A proline on a surface loop, with a tyrosine and a tryptophan nearby, marked the site where a nanobody was modelled against small ribosomal subunit protein uS8 of Ruegeria pomeroyi. All structures and outcomes were computed rather than measured, with each edit judged from a prediction of the interface.

Target sequence: MNDPIGDMLTRIRNAQLRGKSTVSTPGSKLRAWVLDVLADEGYIRGYEKSTDVNGHPTLNIELKYYEGEPVIRELKRVSKPGRRVYMGVKDIPSVRQGLGVSIVSTPKGVMSDANARSNNVGGEVLCTVF

Starting nanobody: QVQLVESGGGVVQAGGSLRLSCAASGSTSGIYWMAWYRQAPGNVRRLVAAIAAASGFTNYEDSVRGRFTISRDNAENTVSLQMNSLKPEDTAIYYCNVFSEDTYSFDEGTSWGQGTQVTVSS

The predicted pose of the binder on its target:
Amino acid sequence: MNDPIGDMLTRIRNAQLRGKSTVSTPGSKLRAWVLDVLADEGYIRGYEKSTDVNGHPTLNIELKYYEGEPVIRELKRVSKPGRRVYMGVKDIPSVRQGLGVSIVSTPKGVMSDANARSNNVGGEVLCTVF
Amino acid sequence: QVQLVESGGGVVQAGGSLRLSCAASGSTSGIYWMAWYRQAPGNVRRLVAAIAAASGFTNYEDSVRGRFTISRDNAENTVSLQMNSLKPEDTAIYYCNVFSEDTYSFDEGTSWGQGTQVTVSS
């Protein structure tokens, strides 16, 4: 699959199903920006940048649980290779009436739907999280 | 590193037109967004227009919608801003901006030009 963001989201979901405390993914700036939003919104504890044995960039994601259950309840890829999804700021929907977030790539950075509205920008809707 | 050089600024009477151009050079693979910002005296720098490199999706500040058109040259890495029906309140320094993503590194994602002055007289 040639969807780096989708691959990262799948690794997170699979790691949470197995109750893991951390999960690794190939590193990139876009992946790190998505993780920044997840961390800022309280869905993960954080992440660390590193390199693998071949010197390739790696992100080590610190997963978050509350009372034994993953804090992330849903993690859905929206824009995919082959069918990209762009929305103007007025068209970005609220996730679960504000209980979740959309993660949007905008000219001002990768941010939550709330931050995109505050910055009056639309963009590519990468994923949603609840 | 991406270097940006703006051109096309100048002095024009209200109702006139100008076309700004921005040439990107250096490490231009991974350009995700190309944009124009402006900064009037005493104000913060604000987004005017942006274009997504992959799709051509655009953002416009409300006050310029219908008057300004952002475009990307498919000869590459040049973004232009066609400014029609200029008003005195459009007077500002206009900055080119690039937001880059690199799938193989954690490098800095934002680059700025040095700016070009646009002055619209009454």

Residues were numbered sequentially along each chain, without an antibody scheme. Initially, binder W33 in CDR1 lay against that proline, target P107. CDR2 covered target Y86, while CDR3 reached the helix bearing target K29, L30 and the target's own W33.

The first round paired F57->Y with D107->E, and the modelled interaction got much weaker. In CDR2, the tyrosine hydrogen-bonded to the backbone of target M87 but gave up packing on G88 and G122. The CDR3 glutamate found no lasting partner, and binder Y32 lost target S105.

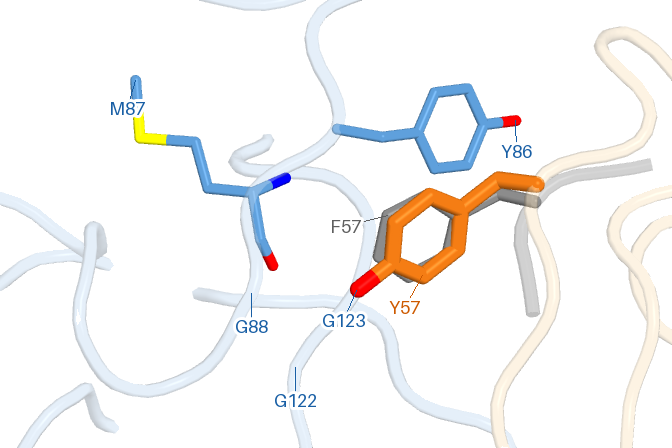
F57->Y near target Y86, M87 and G88, with the old side chain gray, the new one orange and target residues blue. The close-ups each come from a single predicted structure, whose polar contacts are dashed; a bond that most other predictions lack is treated as absent in the text.

With A50->G and F99->M, the design was far less likely to bind, by the model. Binder A50 had rested on target P107, and binder F99 on target W33 and G109. The variant could not be placed reliably, leaving its contacts unknown.

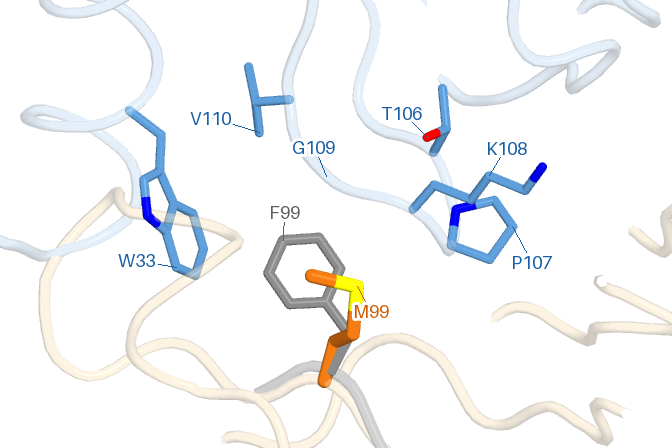
F99->M, superimposed on the earlier pose, near target W33 and G109.

Round three, W33->D with N59->V, was predicted to diminish binding sharply. Both original residues had packed on target P107 and formed hydrogen bonds nearby. No dependable pose emerged, perhaps because a small, charged aspartate could not replace the broad indole ring.

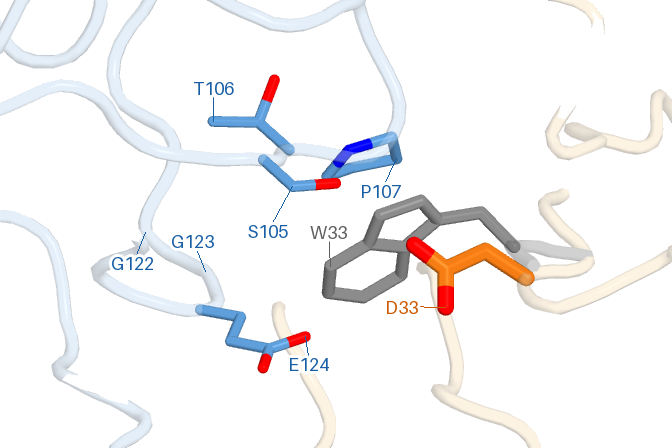
W33->D, superimposed on the earlier pose, near target S105, T106 and P107.

After Y32->F and W33->H, the modelled interface deteriorated severely. These CDR1 edits removed the hydroxyl of a tyrosine that had hydrogen-bonded to target S105 and E124, and shrank the ring against target P107. The binder's placement was again uncertain.

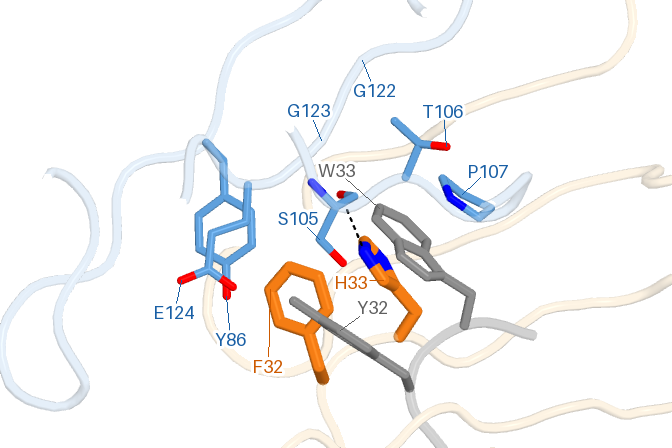
Y32->F and W33->H beside target S105, P107 and E124.

Combining A52->W, A54->P and T103->K made the modelled interaction much weaker. The new tryptophan reached beyond target Y86 to T106, P107 and G123, the lysine met the target's N-terminus, and the proline only grazed target Y86. Meanwhile binder W33 lost its hydrogen bond to target S105 and some packing, suggesting that the two tryptophans competed for space.

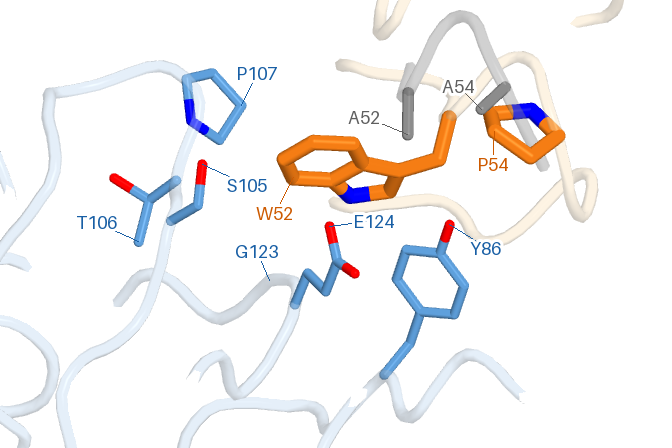
A52->W and A54->P near target Y86, T106 and P107.

Round six brought Y32->N, S105->T and F106->L, and the modelled interface deteriorated. Asparagine kept only the hydrogen bond to target S105, and threonine lost a backbone bond to target K29. Binder F106 had spanned target G27, S28, K49, P57 and L59, whereas leucine reached just K49.

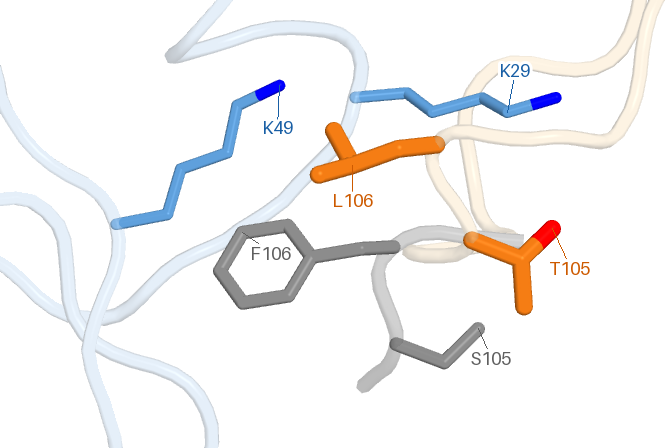
S105->T and F106->L near target K29 and K49, with the old binder superimposed on the new pose.

On its own, F99->V was predicted to boost binding, and this design became the running best. Valine kept the contact with target W33 and released G109, while binder A54 settled against target R84. A branched aliphatic side chain may have fitted beside the target's tryptophan more easily than a phenyl ring.

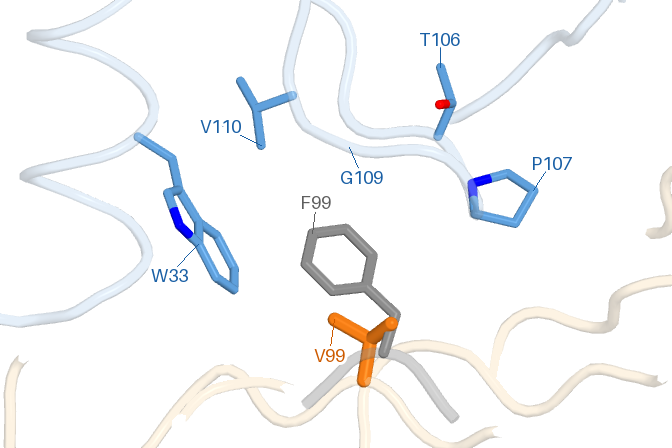
F99->V near target W33, P107 and G109.

Against that design, F57->Q with E101->Q was far less likely to bind, by the model. Binder Q101 packed on target L30, but binder Q57 held only target Y86, abandoning M87, G88 and G122. A flexible amide probably covered this glycine-rich surface less well than a flat ring.

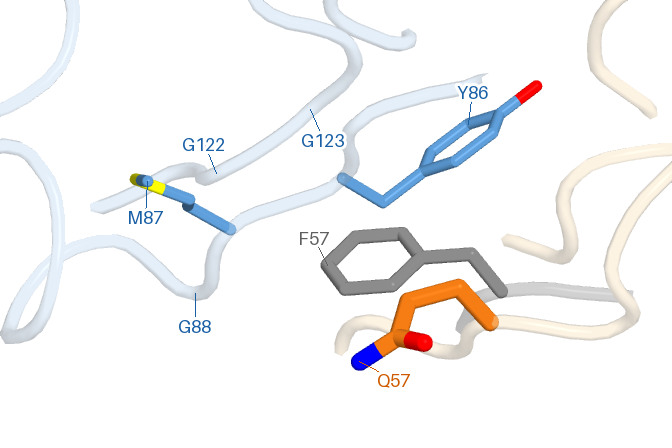
F57->Q beside target Y86, M87, G88 and G122.

Y32->R, A54->I and V99->I together left predicted binding essentially unchanged and were not kept. Arginine traded the tyrosine's hydrogen bonds for a salt bridge with target E124, but approached the positive target R84. Both isoleucines preserved existing packing, with binder I99 adding target P107. Gains and costs may have cancelled.

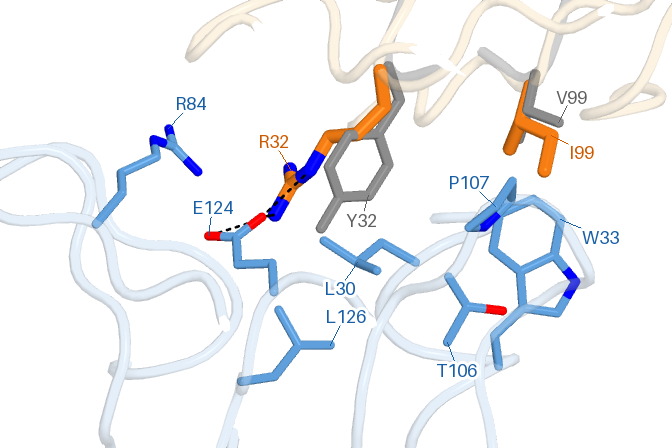
Y32->R and V99->I among target W33, R84, P107 and E124.

Round ten introduced Y32->L, A54->D and D107->G; the modelled interaction got stronger, and all three were carried forward. The new aspartate formed a salt bridge with target R84 and a hydrogen bond to Y86, despite lying near the target's negative E124. These bonds plausibly outweighed those lost with binder Y32, although no edit was isolated. Leucine and glycine only brushed the target, while binder E101 gained a hydrogen bond to the backbone of target L30.

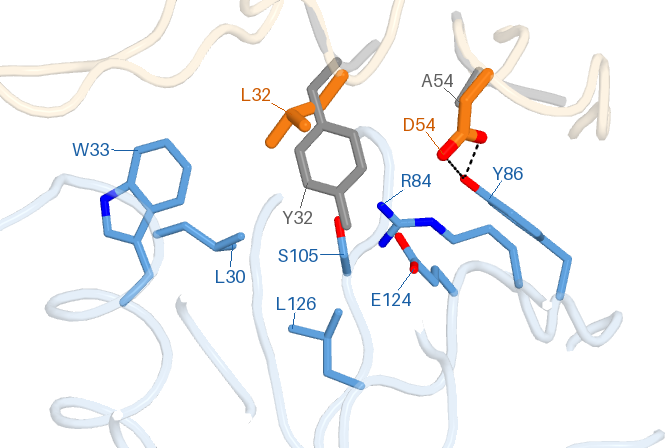
Y32->L and A54->D near target R84, Y86 and E124.

With V99->L and T103->S, the modelled interface improved, giving a new running best. The edited residues' contacts did not explain this: leucine still lay on target W33, and serine remained peripheral. The CDR3 loop may have settled differently, since binder D102 gained a backbone hydrogen bond with target K29 and binder F106 reached target A32.

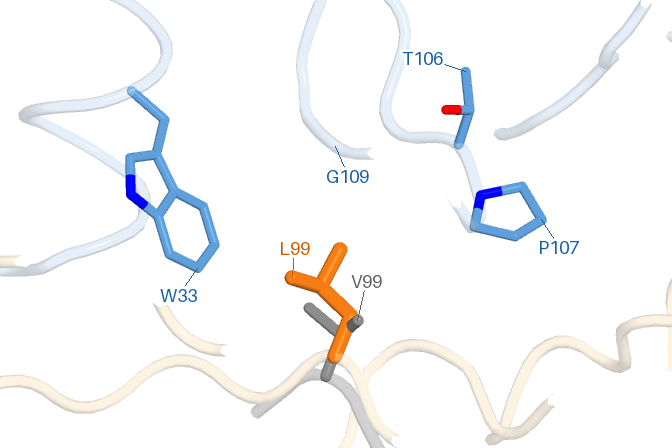
V99->L beside target W33 and P107.

W33->F, S100->T and F106->V were next, and were predicted to diminish binding greatly. Phenylalanine still touched target T106 and P107 but, lacking the indole's size and NH group, lost the other packing and the hydrogen bonds. Neither threonine nor valine held a stable contact, so the patch beneath binder F106 was vacated.

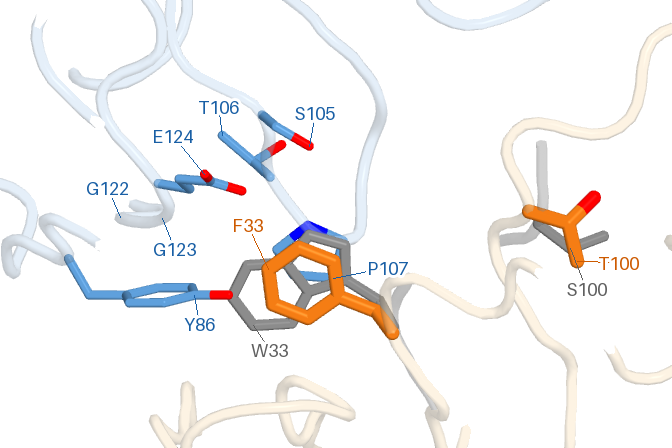
W33->F and S100->T, with target S105, T106 and P107.

When L32->Y and D54->A, both reversions, were joined by Y104->K, the modelled interaction became much weaker. Tyrosine packed on target L30 and W33 without regaining its hydrogen bonds, and lysine merely skimmed target K29. Alanine forfeited the bonds to target R84 and Y86, consistent with a useful role for the aspartate.

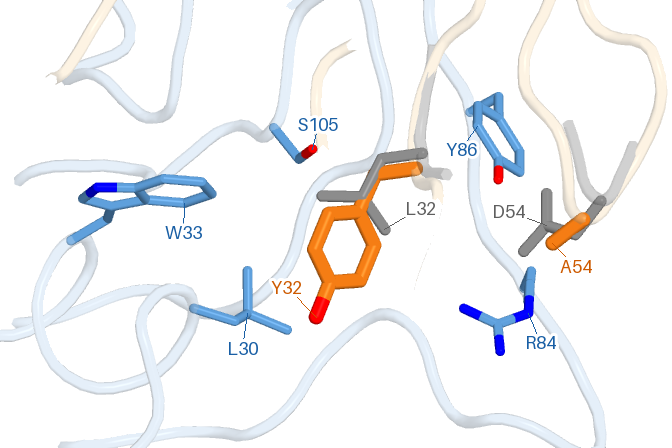
L32->Y and D54->A near target L30, W33, R84 and Y86.

N59->P, S103->I and F106->K made the design less likely to bind, by the model. Proline lost the hydrogen bond to the backbone of target G122, and lysine retained none of the phenylalanine's packing. Isoleucine picked up target S28, but binder D102 lost its hold on target K29, including a salt bridge.

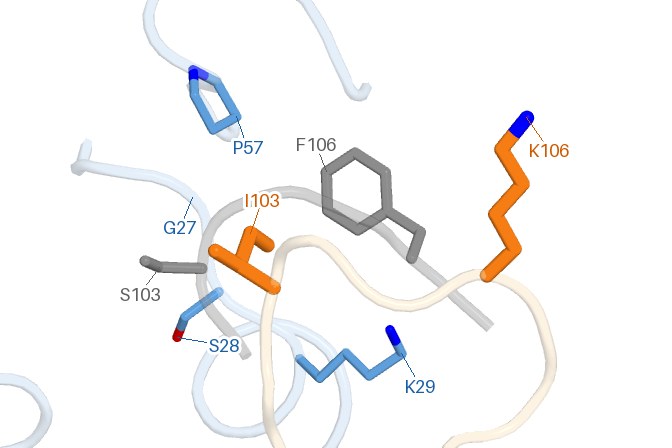
S103->I and F106->K near target S28, K29 and P57, with the old binder superimposed on the new pose.

Under W33->Y and D102->E, the modelled interface deteriorated markedly. Tyrosine made backbone hydrogen bonds to target S105 and E124 but no longer packed on Y86 or G123. Glutamate kept the aspartate's charge yet lost target K29, suggesting that side-chain length mattered there.

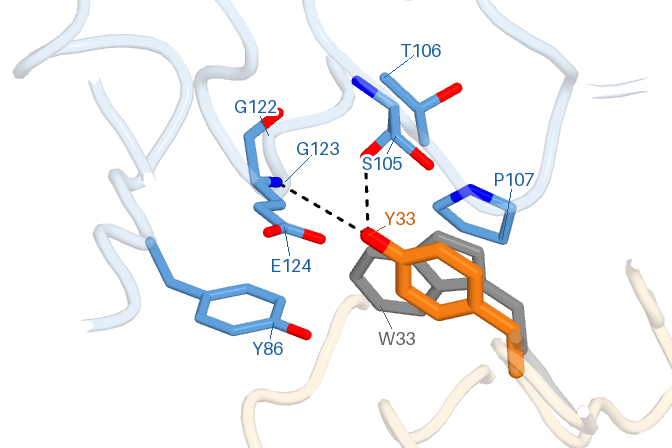
W33->Y among target Y86, S105, P107 and E124.

Round sixteen combined S55->G, S100->T and G107->P, and the modelled interaction weakened greatly. The new glycine lost packing on target Y86, and threonine stayed marginal. Proline, which has a constrained backbone and no amide hydrogen, lost the backbone hydrogen bond to target W33. The salt bridge between binder D54 and target R84 also disappeared.

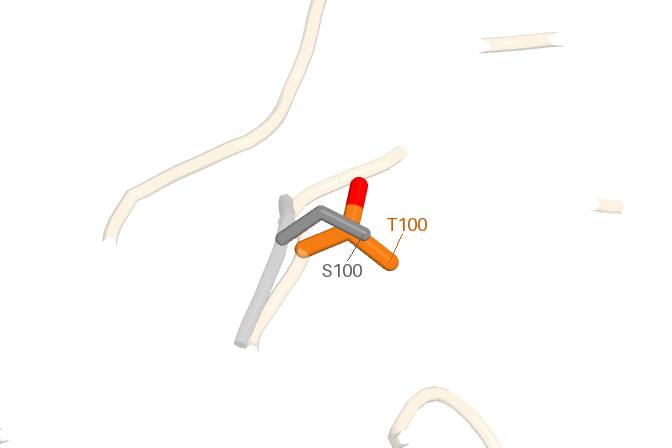
S100->T, with no target residue close enough to be drawn.

The best design overall came from round eleven. It carried Y32->L, A54->D, F99->L, T103->S and D107->G, had a confidently predicted interface, and was far more likely to bind than the starting nanobody, by the model.

Final sequence: QVQLVESGGGVVQAGGSLRLSCAASGSTSGILWMAWYRQAPGNVRRLVAAIAADSGFTNYEDSVRGRFTISRDNAENTVSLQMNSLKPEDTAIYYCNVLSEDSYSFGEGTSWGQGTQVTVSS

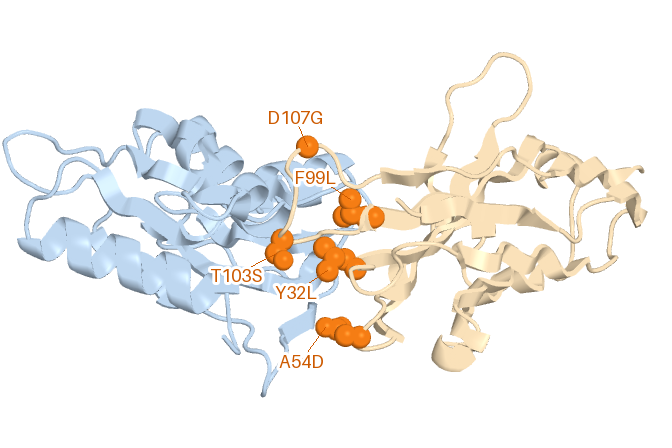
The final complex, with the target pale blue, the binder pale orange and side chains that differ from the start as orange spheres.

The predictions favored a binder with three aromatic anchors: tryptophan at 33 against target S105, T106 and P107, phenylalanine at 57 over target Y86 and M87, and phenylalanine at 106 in the patch around target K49, P57 and L59. They also favored a branched aliphatic residue at binder position 99 against target W33, the only preference supported by an isolated edit. Polar support came from short acidic side chains at binder 54 and 102, facing target R84 and K29, and from binder N59 beside target G122, while the hydrogen bonds of binder Y32 appeared dispensable. Although the remaining evidence came from grouped edits, the predictions argued against replacing any anchor, even with another aromatic, and against bulk at binder position 52, glycine at 50 or 55, and proline at 59 or 107.